The target was a bacteriocin immunity protein from Aerococcus.

Target sequence: MDLKQSFTESLEHLVESLEANHPEARTTRFVRESLAEVKEAEGVALTGQIQQFLEKAPIVKSSEKLDFSVEEKELWRKVLDHKQLGNNLWGLSL

Starting nanobody (VHH) binder, numbered sequentially along the chain: QVQLQESGGGLVQAGGSLRLSCAASGSTSSIWSMDWDRQAPGKQRELVATIFSSGSTEYADSVKGRFTISRDNAKNTVYLQMNSLKPEDTAVYYCNAFTIDGDYNSDLYWGQGTQVTVSS

This is the structural model for those sequences.
């Protein structure tokens, strides 16, 4: 499964749960809009949009203090697991 | 736990430059991004600049082209280079760190702030 398909499928599952449980949340809107952008993107633009989403999504989520269910936490983790090693600010993880 | 220490503030004439530093210590590997914010007397705190893990940066419109956020990974330090300073830039400048742990729990840490005063 290629990166676009894997990332898009993980986002689709997350959006479905967020729409059902948090329809008015800013996080839900951000993920929905990001999914639409990723579906339209190819090549270098796609890679850039995935990177930008992974950087910003945790910040957006934290801004509104959503309570995620166990299922939502797993869906969130599967999306964020698309990050590369060393994604902290300093770029190295052991 | 992350501790943040700002430095480099002071008094400068309009048109001058200052470089702020924010040294991070403690659990620095959990830092996902860092911001500089500022707060002038009687005003709300506003975001000035952000640096993300990729090295990407974002700036408030009021400082674009004049301010540059950067990092030194070996020193766990983030900088704000402020050029062409204006009296309107007078404020207390705060650095903050957004952290994410291995379970994707997030937290936010703030420094104590450093005063920047720009005289006309």
């Amino acid at each position: 499964m290629d990166l676009k398909q894997s990332f898009t499928e993980s986002l689709e599952h997350l959006v479905e749960s967020l729409e059902a449980n948090h329809p008015e949340a800013r996080t839900t809107r951000f993920v929905r809009e990001s999914l639409a952008e990723v579906k339209e993107a190819e090549g270098v633009a796609l890679t850039g949009q995935i990177q930008q989403f992974l950087e910003k999504a945790p910040i957006v989520k934290s801004s509104e203090k959503l309570d995620f269910s166990v299922e939502e936490k797993e869906l969130w983790r599967k999306v964020l697991d698309h990050k590369q090693l060393g994604n902290n600010l300093w770029g190295l993880s052991l | 736990q992350v501790q943040l220490q700002e430095s480099g503030g002071g008094l400068v004439q309009a048109g001058g430059s200052l470089r702020l530093s924010c040294a991070a210590s403690g659990s620095t590997s959990s830092i996902w991004s860092m911001d500089w914010d500022r707060q002038a007397p009687g005003k709300q705190r506003e975001l000035v600049a952000t640096i993300f893990s990729s090295g990407s940066t974002e700036y408030a419109d009021s400082v674009k082209g004049r301010f540059t956020i950067s990092r030194d990974n070996a020193k766990n330090t983030v900088y704000l280079q402020m050029n062409s300073l204006k009296p309107e830039d007078t404020a207390v400048y705060y650095c903050n760190a957004f952290t994410i742990d291995g379970d994707y729990n997030s937290d936010l840490y703030w420094g104590q702030g450093t005063q920047v005063t720009v005289s006309s």

All structures and outcomes described here were computed predictions, and none was measured in the laboratory.

The first variant changed Glu58 to Leu in the binder's CDR2, where the glutamate formed a salt bridge with target Lys56. It ranked far worse than the starting design, which remained the running best. No reliable binding pose emerged, probably because leucine could not supply the negative charge that paired with the lysine.

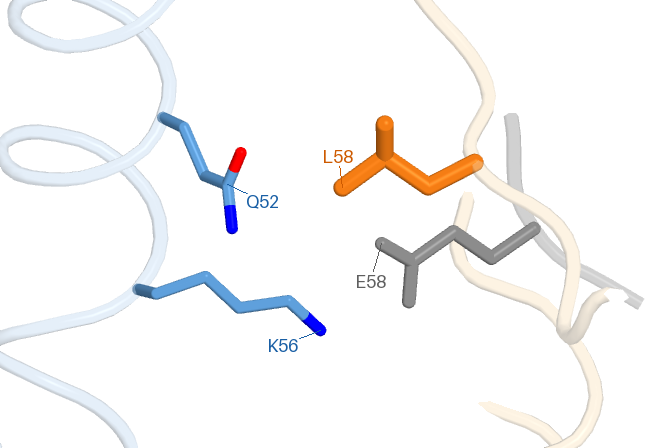
Glu58 to Leu is shown with the old side chain in gray, the new one in orange, and target Gln52 and Lys56 in blue. Only one of the repeated predictions is pictured each time, with dashes for its possible hydrogen bonds; the text counts only contacts that most of the models share.

In CDR3, Asp103 to Gln replaced a residue that only grazed target Arg77. The variant ranked worse and could not be placed on the target with confidence. The aspartate's charge may have been useful near the arginine even without close contact.

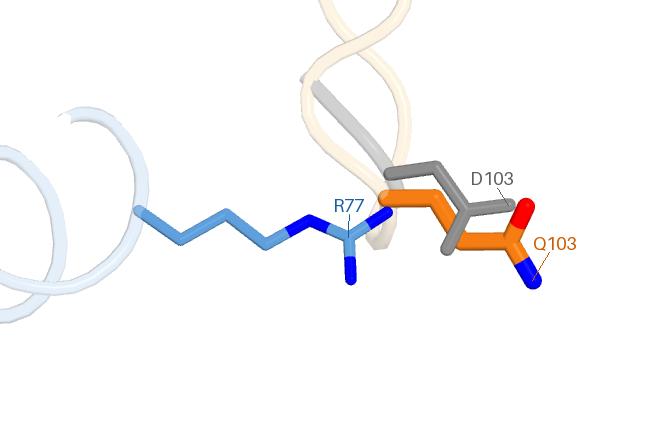
Asp103 to Gln is shown beside target Arg77.

The CDR2 substitution Phe52 to Val removed a ring that lay against target Glu55 and Lys56. The result ranked far worse, with no dependable pose. Valine was still hydrophobic, but probably too short to cover the carbon portions of those charged side chains.

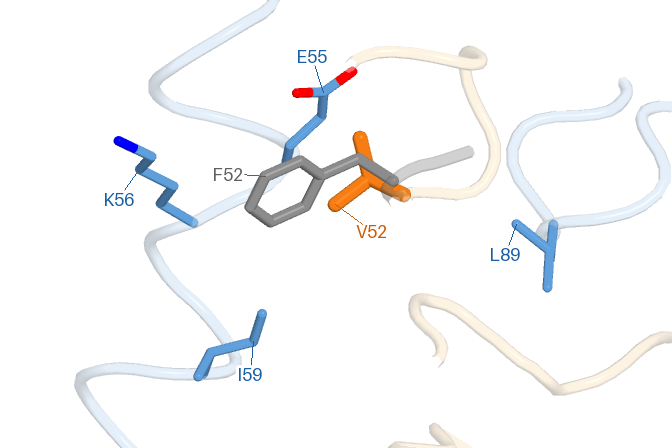
Phe52 to Val is overlaid on the earlier pose, with target Glu55, Lys56, Ile59 and Leu89.

Ile100 to Val shortened a CDR3 side chain that rested on target Pro58. The ranking hardly moved, and isoleucine was retained. Valine still reached the proline, which may explain the tolerance, although binder Ser54 lost its packing against target Gln51 and binder Asn73 its hydrogen bond to the backbone of target Trp90.

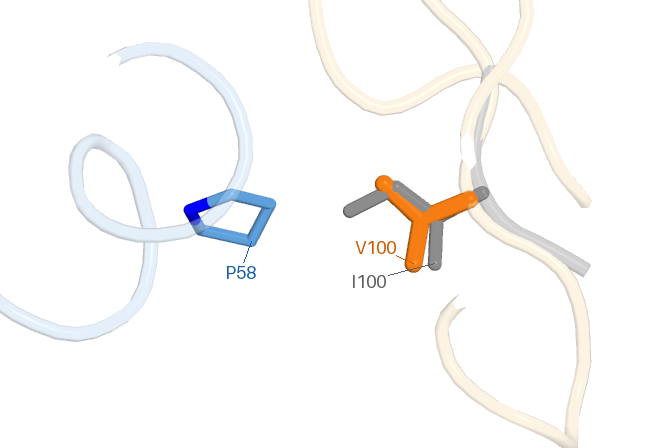
Ile100 to Val is shown beside target Pro58.

Next came Ile31 to Ser in CDR1. The isoleucine packed against target Leu89 and Trp90 and shared a backbone hydrogen bond with that leucine. This variant ranked far worse, and its placement was uncertain. Because serine could in principle make the same backbone bond, the loss of hydrophobic bulk was the likelier cause.

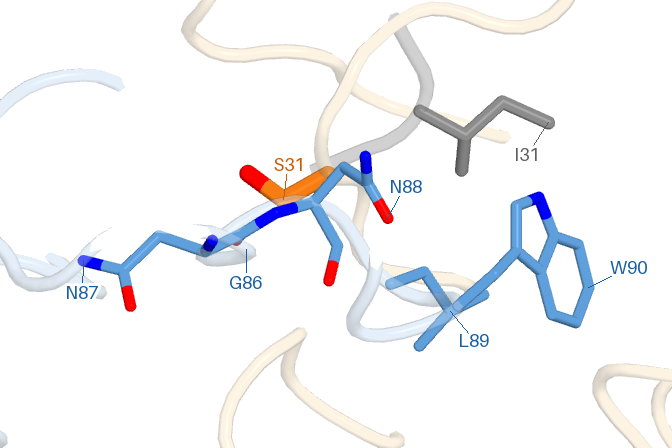
Ile31 to Ser is overlaid on the earlier pose, with target Gly86 through Trp90.

One variant combined Thr28 to Ile in CDR1 with Thr99 to Val and Tyr104 to Gly in CDR3. Thr28 made a backbone hydrogen bond to target Trp90, Thr99 had no persistent contact, and Tyr104 lay against target Arg77 and Leu80 while hydrogen bonding to Asp81. Together the substitutions ranked far worse and gave no reliable pose. Removal of the tyrosine side chain was a plausible cause, but its effect could not be separated from the others.

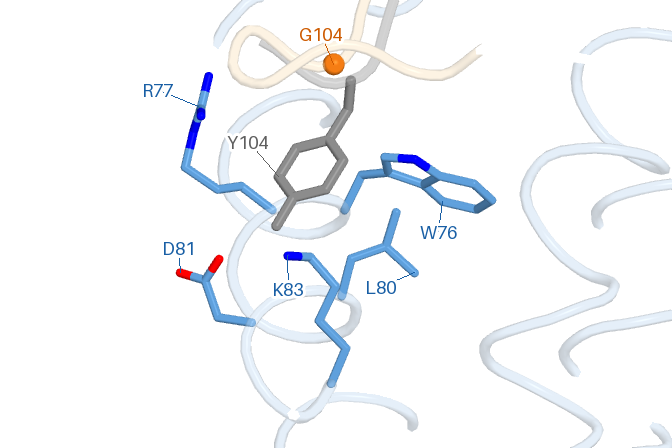
Tyr104 to Gly is overlaid on the earlier pose, with target Trp76, Arg77, Leu80, Asp81 and Lys83.

Ser33 to Tyr enlarged a CDR1 residue that just brushed target Ile59. It ranked far worse than the running best. No convincing complex was predicted, perhaps because the space beside the target helix was too tight for an aromatic ring.

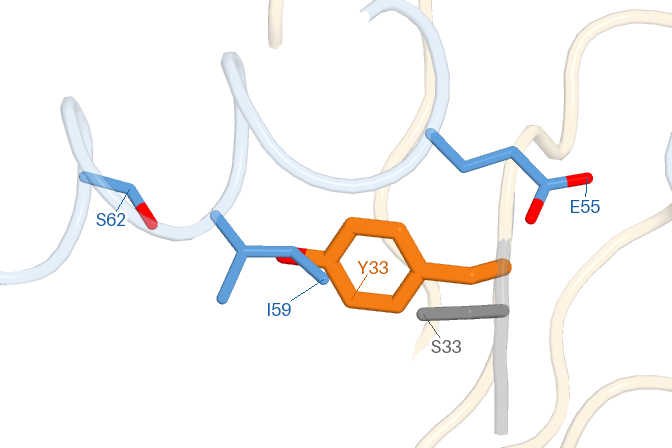
Ser33 to Tyr is shown with target Glu55, Ile59 and Ser62.

Thr28 to Asn altered the CDR1 residue whose backbone bonded to target Trp90. This variant ranked about the same and was not adopted. Asparagine made no lasting contact, and binder Ile31 and Met34 lost their contacts with target Leu89. The contacts did not explain why these losses cost so little.

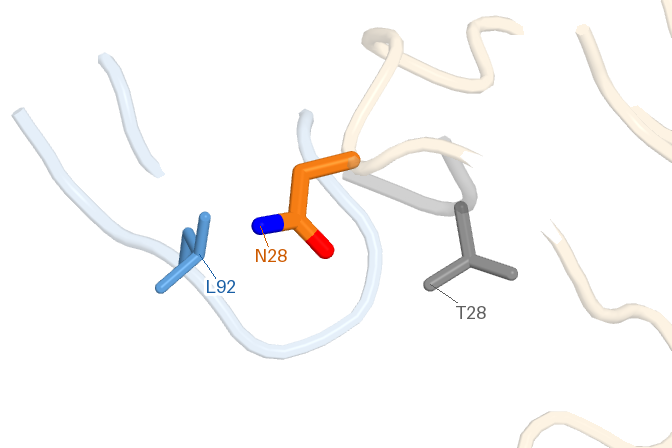
Thr28 to Asn is shown near target Leu92, with the old binder overlaid on the new pose.

Thr28 to Ile was then tried alone, again replacing the threonine that bonded through its backbone to target Trp90. It ranked better and became the running best. Isoleucine preserved that bond and added packing against target Trp90 and Leu92, which probably outweighed the loss of the hydrogen bond from framework Asn73 to the tryptophan's backbone. The result also suggested that the earlier combined variant had suffered from its CDR3 substitutions.

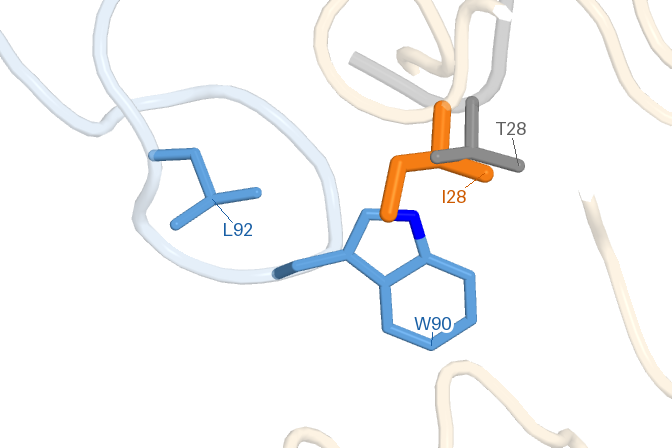
Thr28 to Ile is shown with target Trp90 and Leu92.

On this background, Ser53 to Tyr changed a CDR2 residue that touched target Asn87 and Asn88 and hydrogen bonded to the backbone of the former. The variant ranked better and was carried forward. The ring lay against target Glu55 and Lys83, and binder Ser56 gained a hydrogen bond to that glutamate, while binder Trp32 stopped packing on it. The broad side chain seemed to seat CDR2 more fully on the target's helices.

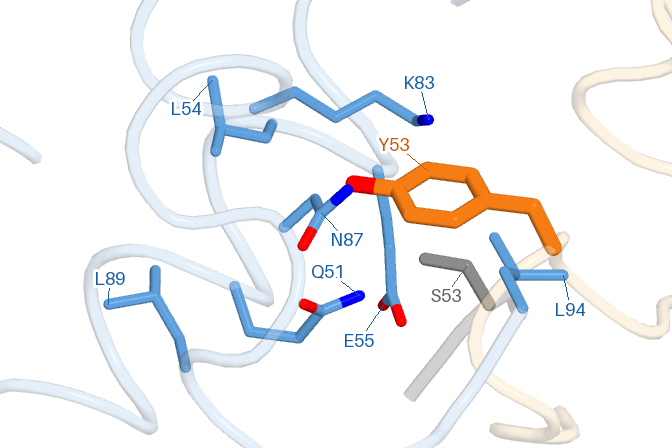
Ser53 to Tyr is shown among target residues including Glu55, Lys83 and Asn87.

The next variant joined Ile28 to Thr in CDR1 with Asn105 to Asp and Ser106 to Gly in CDR3. In the running best, Ile28 no longer held a steady contact, Asn105 had none either, and Ser106 only skimmed target Ser62. The combination ranked better, so all three substitutions were kept. Asp105 formed a salt bridge with target Lys61, while positions 28 and 106 gained no contacts. Binder Trp32 added packing on target Glu55 and Ile59, and binder Tyr104 a backbone hydrogen bond to target Trp76, though binder Ser54 lost its packing on target Gln51. The new charge pair was an appealing explanation, but no variant isolated it.

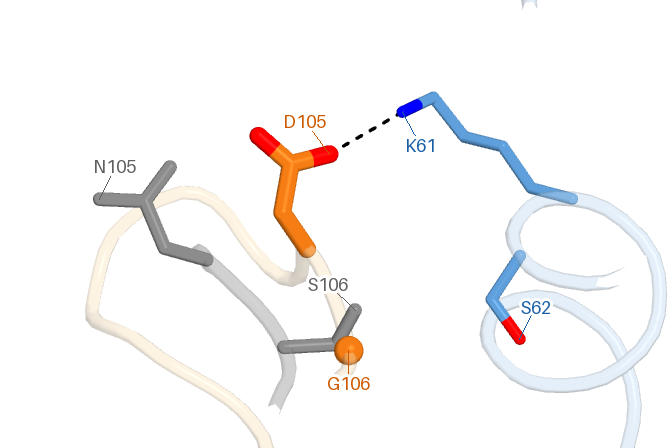
Asn105 to Asp and Ser106 to Gly are shown with target Lys61 and Ser62.

Leu108 to Ser affected a CDR3 position with no regular target contact. It ranked about level with the running best, which was retained. Serine likewise stayed clear of the target, probably explaining the indifference, although binder Phe52 lost its packing against target Lys56.

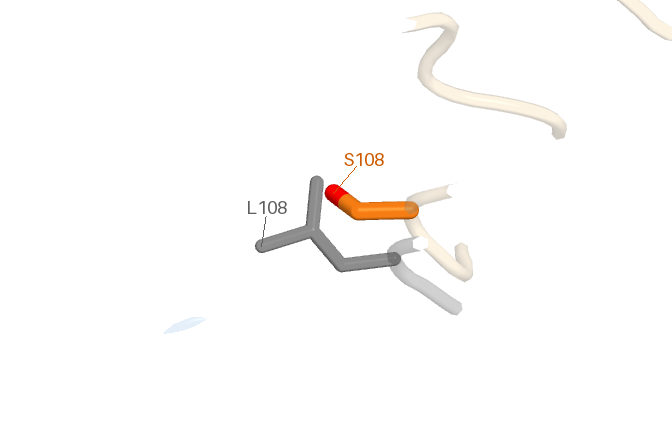
Leu108 to Ser is shown with no target residue near enough to draw.

Phe52 to Arg in CDR2 was combined with Tyr104 to Met and Gly106 to Leu in CDR3. Phe52 covered target Glu55, Lys56 and Ile59; Tyr104 engaged target Trp76, Arg77, Leu80 and Asp81; and Gly106 lightly touched target Ser62. This design ranked far worse and had no trustworthy pose. The lost rings, a positive charge near target Lys56 and added bulk at binder position 106 could each have contributed.

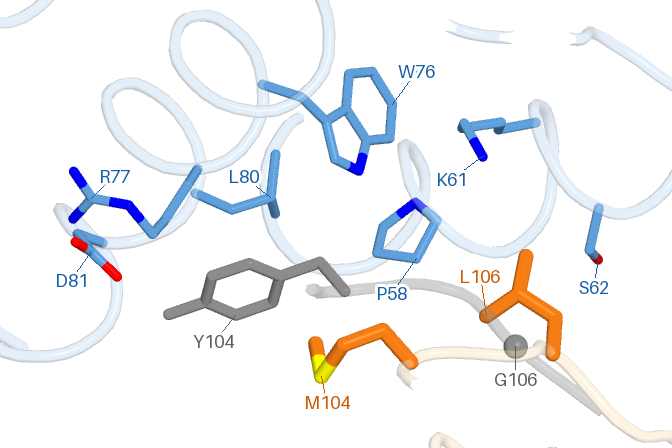
Tyr104 to Met and Gly106 to Leu are overlaid on the earlier pose, with target residues including Ser62, Arg77, Leu80 and Asp81.

Tyr53 to Ser restored the original CDR2 residue in place of the ring resting on target Glu55 and Lys83. The reversion ranked worse. Serine hydrogen bonded to target Lys83 and the Gly86 backbone and touched Asn88. Binder Ile31 and Met34 regained contact with target Leu89, but binder Ser56 lost its bond to target Glu55. The recovered contacts apparently counted for less than the arrangement supported by tyrosine.

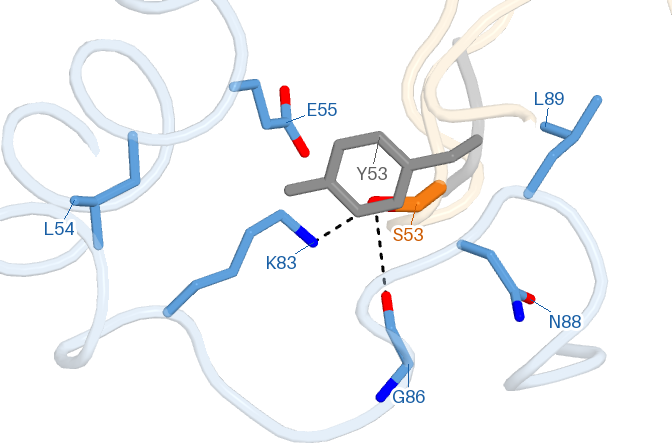
Tyr53 to Ser is shown with target residues including Glu55, Lys83, Gly86 and Asn88.

Tyr104 to Phe removed the hydroxyl from a CDR3 side chain that packed against target Arg77, Leu80 and Asp81 and hydrogen bonded to Asp81 and the Leu80 backbone. Compared with the running best, it ranked worse. Phenylalanine kept the backbone bond to target Trp76 and packed on Arg77, Leu80 and Leu94. Binder Trp32 also reached target Leu92, and binder Tyr53 reached target Gln51 and Asn88, but these gains seemingly could not replace the hydroxyl's hydrogen bonds.

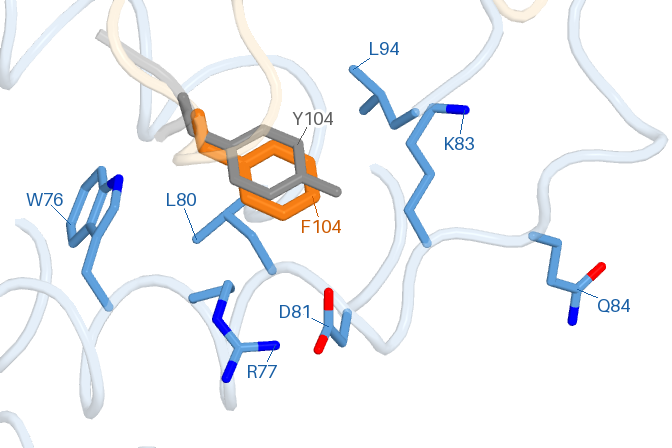
Tyr104 to Phe is shown with target residues including Trp76, Arg77, Leu80, Asp81 and Leu94.

Elsewhere in CDR3, Phe98 to Arg replaced a ring seated on target Pro58, Ile59 and Ser62. The variant ranked far worse. Arginine still touched the isoleucine and hydrogen bonded to the serine, but no longer packed on the proline. A flexible, charged side chain was probably a poor match for this largely nonpolar patch.

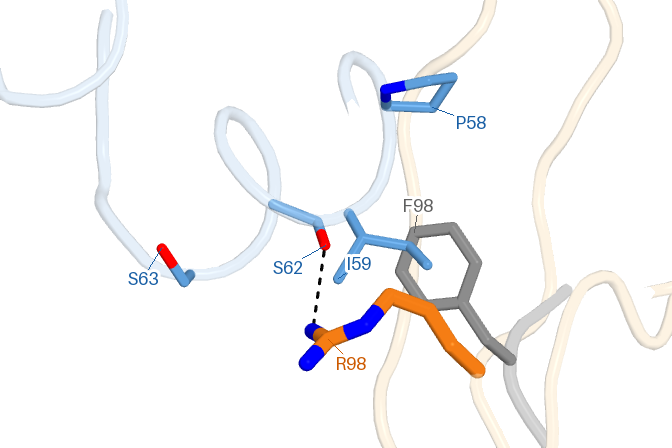
Phe98 to Arg is shown with target Pro58, Ile59, Ser62 and Ser63.

Tyr53 to Leu put a branched aliphatic side chain where the CDR2 ring met target Glu55 and Lys83. With leucine, the design ranked far worse. The new residue made only glancing contact with target Glu55, and binder Ser56 lost its bond to that glutamate. Leucine offered neither tyrosine's flat surface nor serine's hydrogen bonding, which may explain why it fared worst of the three.

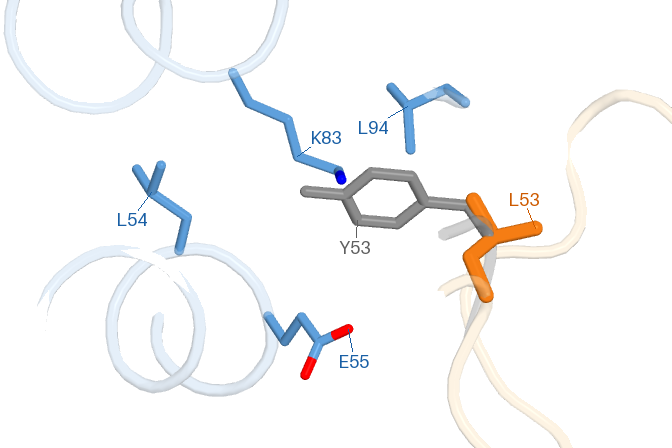
Tyr53 to Leu is shown with target Leu54, Glu55, Lys83 and Leu94.

Another variant combined Trp32 to Ala and Ser33 to Met in CDR1 with Ile100 to Tyr in CDR3. Trp32 hydrogen bonded to the backbone of target Glu55 and packed against Glu55, Pro58, Ile59, Leu80 and Lys83. Binder Ser33 grazed target Ile59, and binder Ile100 rested on target Pro58. The set ranked far worse, leaving the pose unresolved. Removing the tryptophan probably left a gap, and the larger residues may have caused crowding, but the effects could not be told apart.

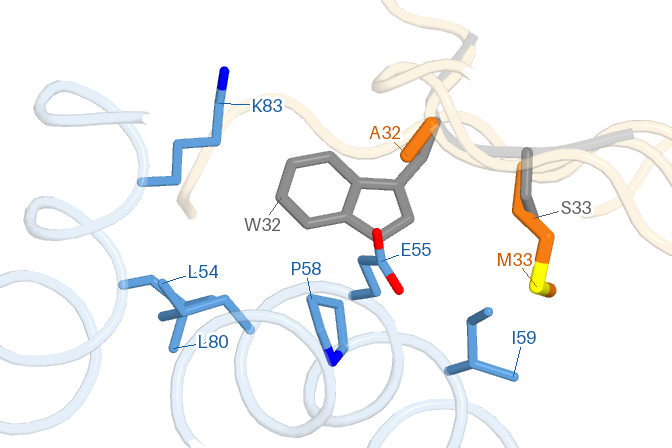
Trp32 to Ala and Ser33 to Met are overlaid on the earlier pose, with target Leu54, Glu55, Pro58, Ile59, Leu80 and Lys83.

The best design overall carried Ser53 to Tyr, Asn105 to Asp and Ser106 to Gly, with position 28 returned to threonine. It ranked far better than the start, and its interface was predicted with moderate confidence.

Final sequence: QVQLQESGGGLVQAGGSLRLSCAASGSTSSIWSMDWDRQAPGKQRELVATIFYSGSTEYADSVKGRFTISRDNAKNTVYLQMNSLKPEDTAVYYCNAFTIDGDYDGDLYWGQGTQVTVSS

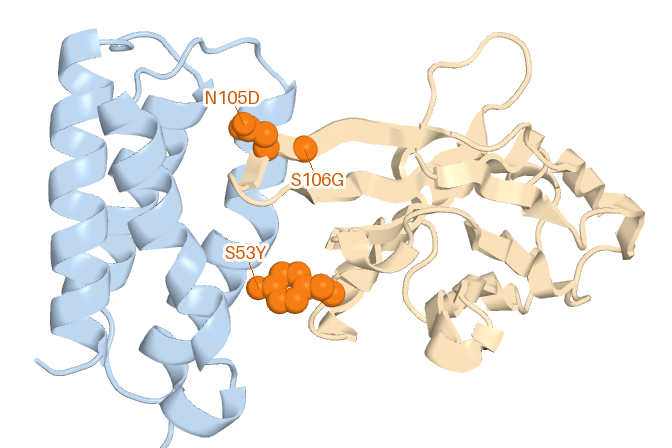
The whole final complex is shown with the target in pale blue, the binder in pale orange, and side chains that differ from the start as orange spheres.

The predictions favored a binder that laid aromatic side chains across the target's helices. Binder Trp32, Phe52 and Phe98 covered the surface around target Glu55, Pro58 and Ile59, although the tryptophan was never changed alone. At binder position 53, beside target Glu55 and Lys83, tyrosine was preferred to serine and especially to leucine. At binder position 104, the preference extended to tyrosine's hydroxyl, which bonded to target Leu80 and Asp81. Either isoleucine or valine served at binder position 100.

Around this core, the predictions favored complementary polar groups. Binder Ser54 and Ser56 hydrogen bonded to target Glu55, and acidic binder residues faced basic target ones: Glu58 with Lys56, Asp103 loosely near Arg77, and Asp105 with Lys61, the last supported only as part of a combination. Hydrophobic CDR1 contacts around target Leu89 and Trp90 appeared useful early but were absent from the final interface. The changes to avoid, according to the predictions, were replacing the interface rings with smaller or charged side chains, neutralizing binder Glu58 or Asp103, putting a bulky residue at binder position 33, and, at least in the starting pose, making binder Ile31 small and polar.